# Changes to a minibinder for ribosomal protein L7

The target was 50S ribosomal protein L7 from Gemmatimonadota, possibly a single domain of it.

Target sequence: MTAVPGKRQGDHPPRAATVRAFLELLGLSRRAGALVSGTHAVRAAVQEGSVHRAILAADAAQGQRGKLIPLLDARRIPYYIGFTREELGAATGRSPVSAVGLTNRALAERAGQLLMSITPESR

Starting binder, 88 residues: SEEERILSELEEVLKNERRFRSLARFAKVFAKVFGFDQDEIERELKEAKKKGDPERAFRAFRKFESKVGEEEFEEILLNFLEKVLKEQ

Here is the predicted structure of the unmutated complex.
Amino acid sequence: MTAVPGKRQGDHPPRAATVRAFLELLGLSRRAGALVSGTHAVRAAVQEGSVHRAILAADAAQGQRGKLIPLLDARRIPYYIGFTREELGAATGRSPVSAVGLTNRALAERAGQLLMSITPESR
Amino acid sequence: SEEERILSELEEVLKNERRFRSLARFAKVFAKVFGFDQDEIERELKEAKKKGDPERAFRAFRKFESKVGEEEFEEILLNFLEKVLKEQ
């Protein structure tokens, strides 16, 4: 099956709308007390076993991701590398942040569904 | 029980216009994120506020349980309500 313009019509939401829904999920999670923000806070919450999915900013410093990725891998916690620090901060009403962690299982599962639906699109 | 806490906190939120608007906005975003009808949940919450009926408001929120799970949903709602009640 090749990517034909007609096959995408009506079957999937636009990537931009899915990205917006995901970023709104982060804001919702923050307001519901289900989000930890910042590399240190995420690392601590992963060690406590309270994180079910992490998002790491694509422009985070290598040292920031280096503090998290081995731990996430060891604990088999799914994570996504994407968005900028500014986007993650803005989605949660805060300053730029290198990582966030989702601490409610249902919100983490929904986040994963939305992230799986995000695909690169040309302009 | 968690249900009794939720109902008590909903009753307080329904009495205050600023807090109710925060709840309604939260509910619409929740509905959008999980693929439920935003306008329907807003209408149901407005009716609950008009009647001072926290049980009606809670029933409107319980529609999300099919996608979220009862325990996870009640945790989300309770945490949100407690944060709203702490804010000025």

All structures and binding outcomes described here were computed, not measured.

## Phe26Met and Phe34His

In binder helix 2, Phe26 lay against target Leu28, and Phe34 against target Leu107 and Arg110. Replacing both greatly weakened the predicted interaction. The mutant could not be placed reliably on the target, so its contacts offered no explanation, though one or both phenyl rings may have been anchors.

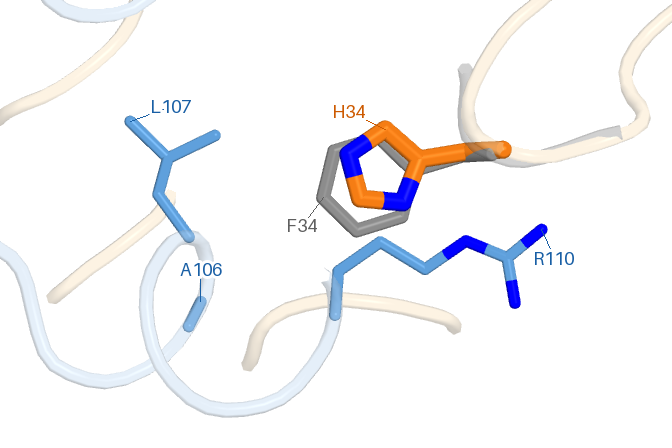
Phe34His, overlaid on the earlier design's pose, near target Leu107 and Arg110, with the old side chain gray, the new one orange and target residues blue. The close-ups each come from a single predicted structure, whose polar contacts are dashed; a bond that most other predictions lack is treated as absent in the text.

## Phe30Leu and Lys32Gln

Also in helix 2, Phe30 touched target Leu28, while Lys32 formed a salt bridge with target Glu24. The prediction was sharply reduced binding. Leu30 still reached Leu28, but neutral Gln32 only grazed the target, suggesting that the lost charge pairing mattered.

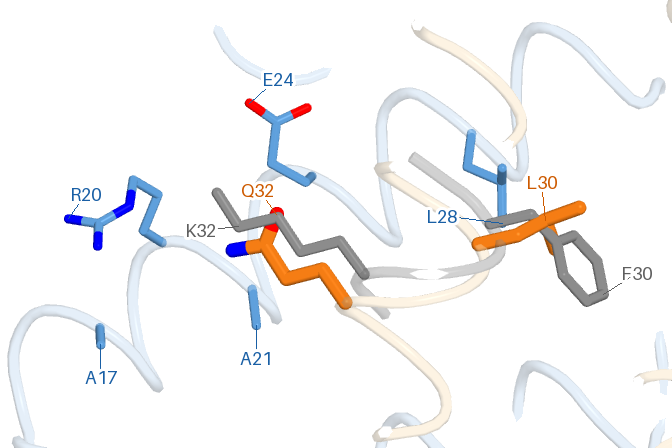
Phe30Leu and Lys32Gln near target Glu24 and Leu28.

## Phe30Ile and Glu72Asp

Phe30, on target Leu28, was changed along with helix 5 Glu72, which contacted target Asn104 and Ala106 and paired with target Arg105. Modelled binding rose, and this mutant became the current lead. Ile30 kept its contact, and binder Phe26 gained target Arg31. The shorter Asp72 gave up the salt bridge but packed and hydrogen-bonded against Asn104, perhaps a closer fit.

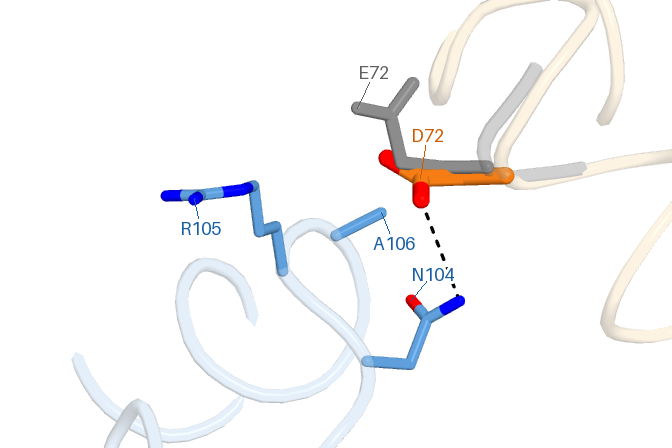
Glu72Asp beside target Asn104, Arg105 and Ala106.

## Ile30Val and Lys83Ile

Ile30 rested on target Leu28, and helix 5 Lys83 hydrogen-bonded to the backbone of target Arg30. Against the current lead, the mutant's predicted binding was far inferior. Val30 retained Leu28, while Ile83 moved against target Ala32. Isoleucine's side chain cannot donate a hydrogen bond, which may have contributed.

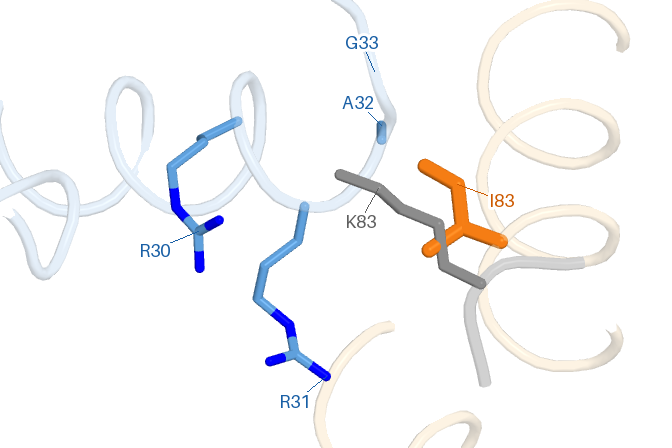
Lys83Ile near target Arg30 and Ala32.

## Val29Ala and Lys32Arg

Val29 and Lys32, in helix 2, both touched target Glu24, the lysine through a salt bridge. The predicted outcome was a gain of affinity, making this the current lead. Ala29 still met Glu24, and Arg32 preserved the bridge. Less bulk at 29 or arginine's broader charged group could have improved the fit.

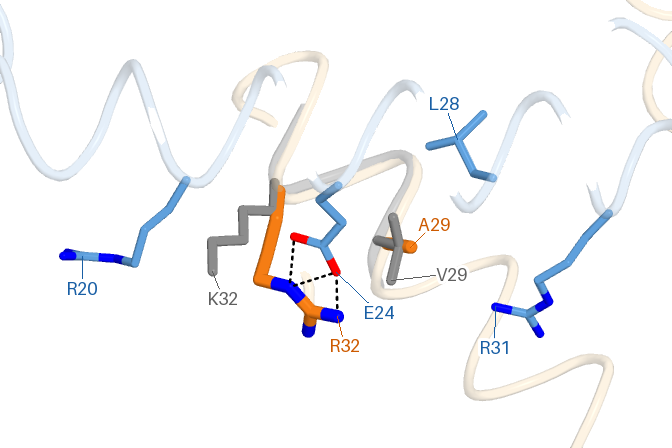
Val29Ala and Lys32Arg near target Glu24 and Leu28.

## Asn79His and Phe80Met

In helix 5, Asn79 hydrogen-bonded to the backbone of target Ala32, and Phe80 leaned on target Arg31. These changes weakened the modelled interaction severely. His79 touched target Ala32 and Gly33 without that bond, and Met80 stayed on Arg31. Binder Lys83 also lost its backbone bond, so the bulkier histidine may have displaced this end of the helix.

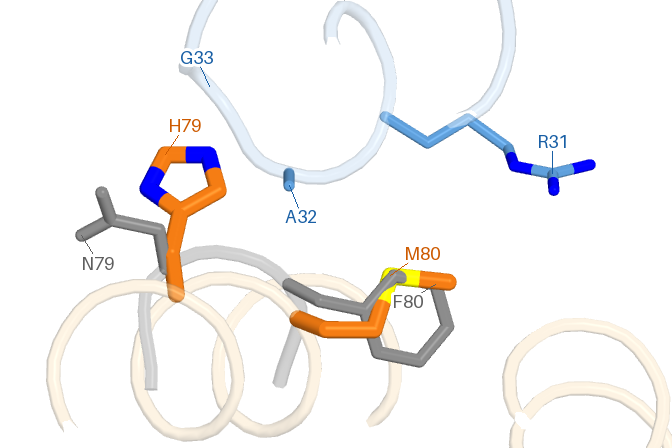
Asn79His and Phe80Met beside target Arg31, Ala32 and Gly33.

## Asn79Gly and Lys83Asn

Asn79 and Lys83 bonded to the target backbone at Ala32 and Arg30, respectively. The prediction was enhanced binding, and the mutant became the current lead. Gly79 made little contact, so Asn79's bond was evidently dispensable here. Asn83 bonded to the backbone of target Arg31. A neutral donor plausibly suited this arginine-rich stretch better than a positive lysine.

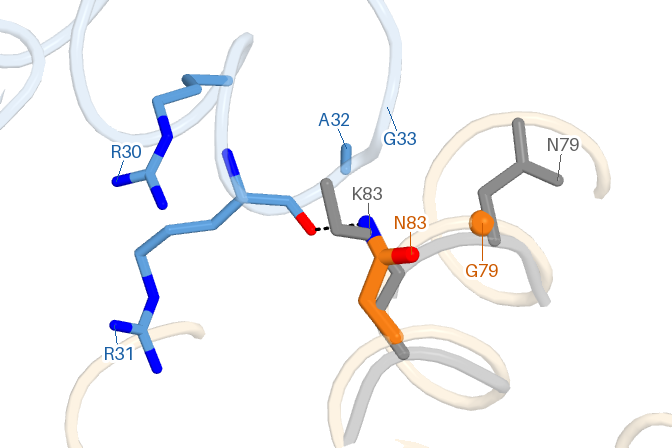
Asn79Gly and Lys83Asn near target Arg30, Arg31 and Ala32.

## Ala29His and Phe34Leu

Ala29 touched target Glu24, and Phe34 covered target Leu107 and Arg110. Computed binding fell steeply. His29 added a bond to the Glu24 backbone and reached target Leu28, but Leu34 held no lasting contact. Greasiness alone seemed insufficient at 34 without the ring's reach.

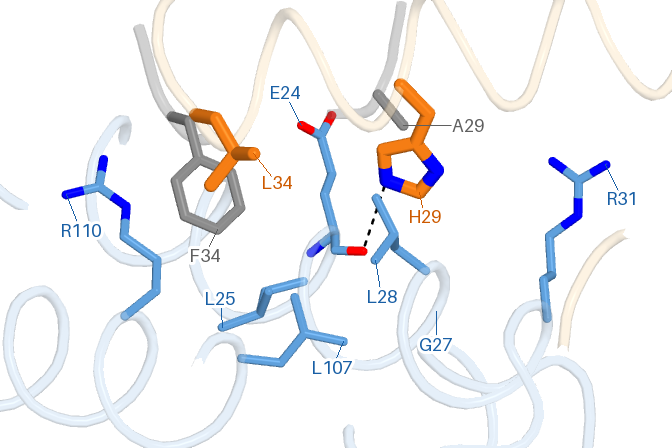
Ala29His and Phe34Leu near target Glu24, Leu28, Leu107 and Arg110.

## Phe26Asp and Phe34Asp

Phe26 now spanned target Leu28, Arg31 and Ala32, while Phe34 lay on target Leu107 and Arg110. The mutant's predicted binding was much poorer than the current lead's. The aspartates formed salt bridges with Arg31 and Arg110 but abandoned the leucines. Charge pairs apparently could not replace nonpolar burial.

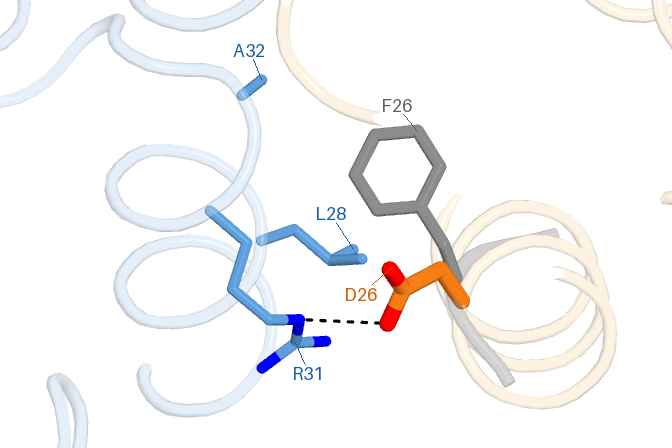
Phe26Asp near target Leu28, Arg31 and Ala32.

## Ala29Phe and Glu75Trp

Ala29 sat against target Glu24, and helix 5 Glu75 brushed target Thr103 and Asn104. A large loss of affinity was predicted. No dependable bound arrangement emerged, so crowding by the two large rings remained only a guess.

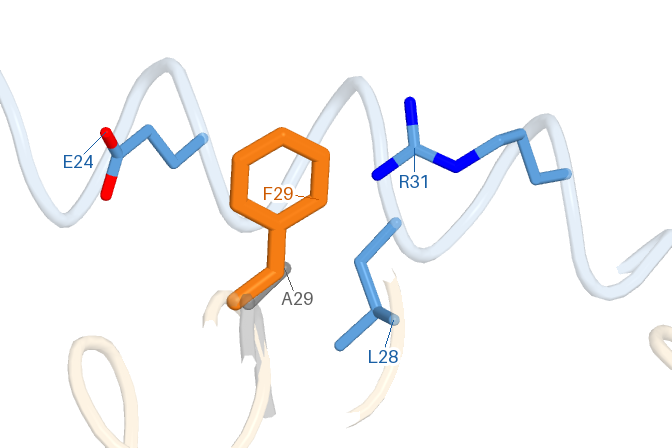
Ala29Phe near target Glu24, Leu28 and Arg31.

## Ala29Asn and Val33His

Ala29 met target Glu24, while helix 2 Val33 nestled among target Glu24, Leu25 and Leu28. The changes weakened the predicted interaction. Asn29 shifted to Leu28, and His33 bonded to Glu24 and touched target Ala21 and Leu25 but left Leu28. Polar groups probably suited this leucine patch less well.

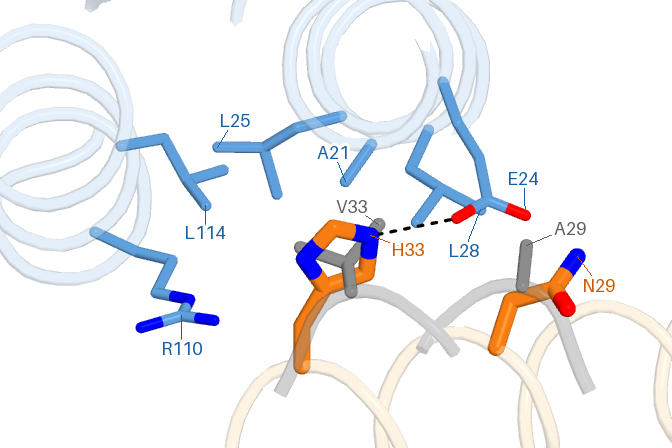
Ala29Asn and Val33His near target Ala21, Glu24, Leu25 and Leu28.

## Arg25Glu and Ile76Leu

Binder Arg25, in helix 2, had no lasting contact, whereas helix 5 Ile76 rested on target Asn104 and Leu107. The prediction was reduced binding. Glu25 merely skimmed target Arg31, and Leu76 traded Asn104 for target Ala32, hinting that side-chain shape mattered at 76.

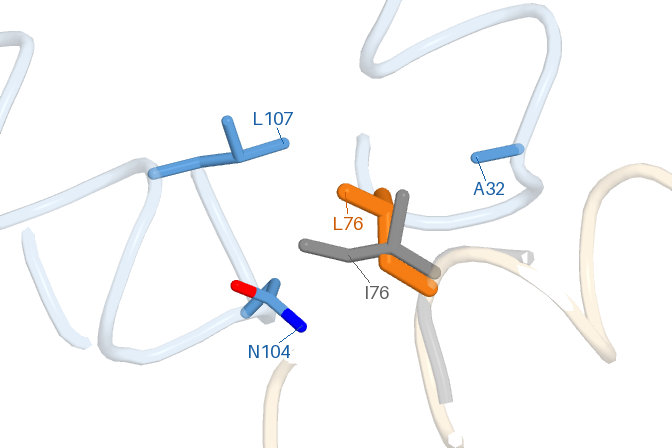
Ile76Leu among target Ala32, Asn104 and Leu107.

## Ile76Val and Phe80Tyr

Ile76 contacted target Asn104 and Leu107, and Phe80 contacted target Arg31. Modelled binding declined. Val76 kept both partners and Tyr80 added target Ala32, though binder Phe26 lost Arg31. The contacts did not clearly account for the decline.

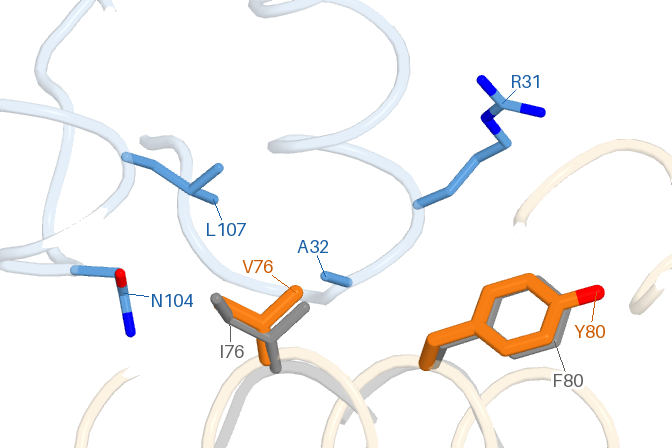
Ile76Val and Phe80Tyr near target Arg31, Ala32, Asn104 and Leu107.

## Arg32Tyr and Val68Glu

Binder Arg32 paired with target Glu24, and helix 4 Val68 touched target Ala106. Beside the current lead, this mutant was predicted to be the inferior binder. Tyr32 lay on target Ala21 and Glu24 without a salt bridge, and Glu68 lost hold of the target. Either loss could have been responsible.

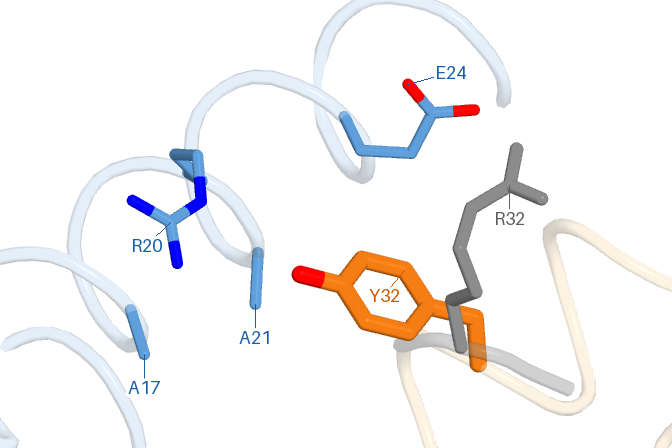
Arg32Tyr near target Ala21 and Glu24.

## Ala29Val and Ile76Gly

Ala29 adjoined target Glu24, and Ile76 covered target Asn104 and Leu107. The predicted outcome was a heavy loss of affinity. Val29 moved to target Leu28, and Gly76 scarcely met the target. Removing the isoleucine likely left a gap over Leu107, and glycine can also destabilize a helix.

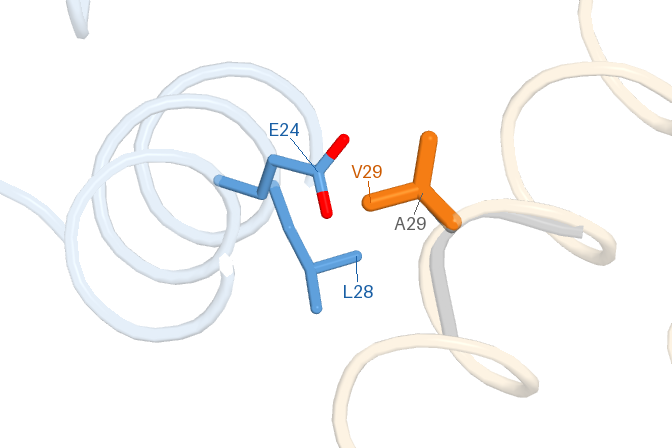
Ala29Val near target Glu24 and Leu28.

## Ser22Asp and Val33Trp

Helix 2 Ser22 hydrogen-bonded to target Arg31, while Val33 touched target Glu24, Leu25 and Leu28. The pair of changes greatly weakened the computed interaction. Asp22 made no stable contact. Trp33 reached target Ala21 and Leu114, but binder residues 26, 29 and 34 each lost a partner, as though the large ring had wedged the helix away.

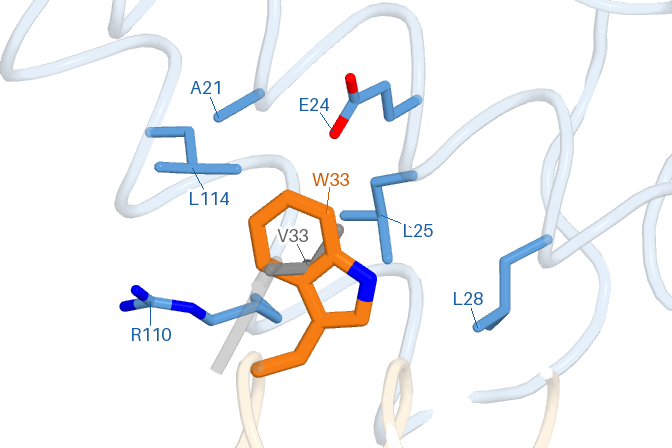
Val33Trp among target Ala21, Glu24, Leu25 and Leu114.

## Glu12Lys and Asp53Ser

Neither Glu12, in helix 1, nor Asp53, in a loop, had a steady target partner. Predicted binding was essentially unchanged, and the current lead was kept. The new residues also stayed clear of the target, which probably explained the tolerance.

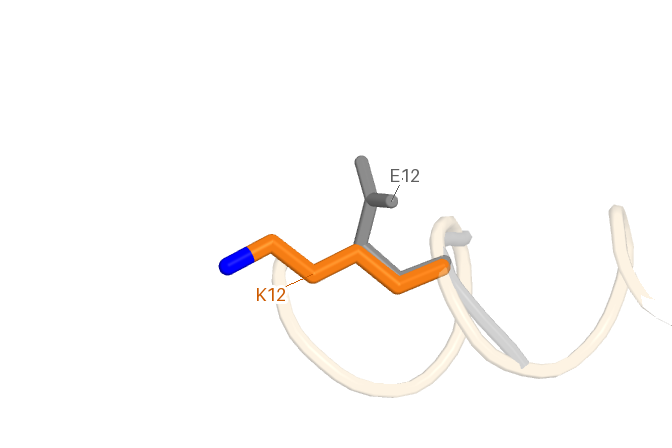
Glu12Lys, with no target residue near enough to show.

## Phe26Gln and Arg32Lys

Phe26 lay across target Leu28, Arg31 and Ala32, and binder Arg32 bridged to target Glu24. Modelled binding dropped far below the current lead's. Lys32 kept the bridge, but Gln26 retained only Arg31, and binder Asn83 lost its backbone bond. Reduced nonpolar cover at 26 was a likely contributor.

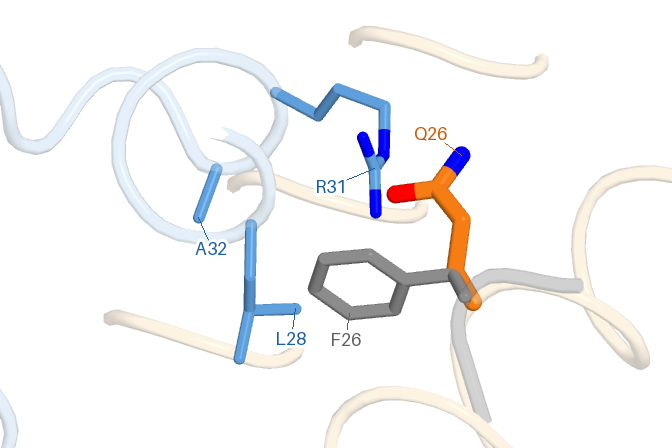
Phe26Gln near target Leu28, Arg31 and Ala32.

## Asp72Phe and Phe80Ala

Asp72 sat against target Asn104 and Ala106, and Phe80 against target Arg31. The mutant compared very poorly with the current lead in predicted binding. Phe72 touched Asn104 and target Arg105 but not Ala106, and Ala80 hardly reached the target. A ring gained at 72 apparently did not make up for one removed at 80.

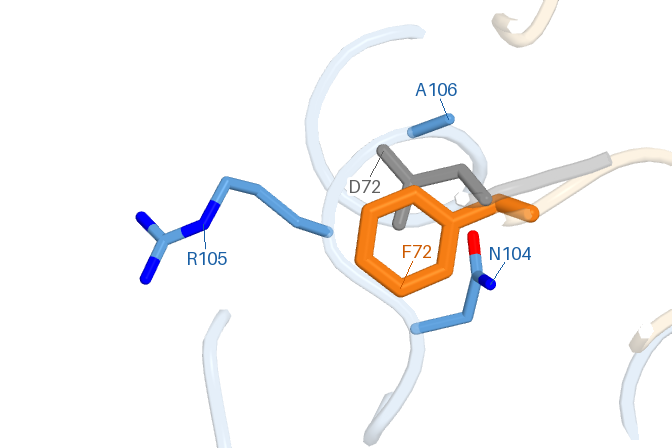
Asp72Phe beside target Asn104, Arg105 and Ala106.

## The final design

The best design combined Phe30Ile, Glu72Asp, Val29Ala, Lys32Arg, Asn79Gly and Lys83Asn. It had a confidently modelled interface and was predicted to bind far better than the starting binder.

Final sequence: SEEERILSELEEVLKNERRFRSLARFAKAIARVFGFDQDEIERELKEAKKKGDPERAFRAFRKFESKVGEEDFEEILLGFLENVLKEQ

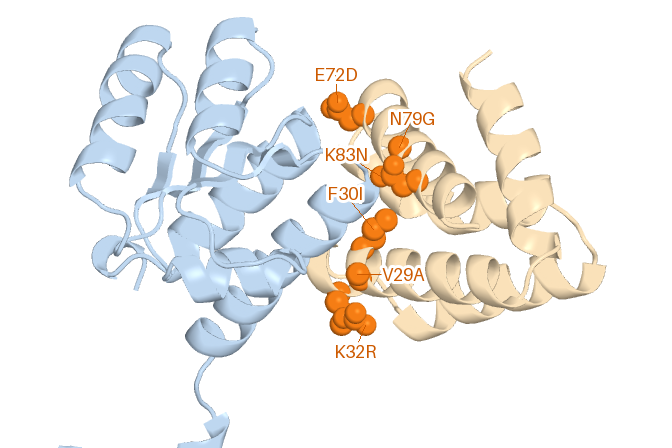
The final complex, with the target pale blue, the binder pale orange and the side chains that differ from the start as orange spheres.

## What the target wants from a binder

Because every mutant carried two changes, preferences at single positions remained inferences. The predictions favored a nonpolar center: Phe26 and compact Val33 on target Leu28, Phe34 and Ile76 on target Leu107, and Phe80 along target Arg31. Val68 added a contact with target Ala106. Isoleucine served at binder position 30, although it had no steady contact in the final complex.

Around that center, they favored a positive residue at binder position 32 for target Glu24, short Asp72 beside target Asn104, and neutral hydrogen-bonding Ser22 and Asn83 at target Arg31. The best design had small residues at 29 and 79.

The predictions argued against replacing the phenylalanines at 26, 34 and 80, enlarging 29 or 33, and reshaping or shrinking Ile76. New salt bridges and hydrogen bonds did not rescue mutants that gave up packing on the target's leucines.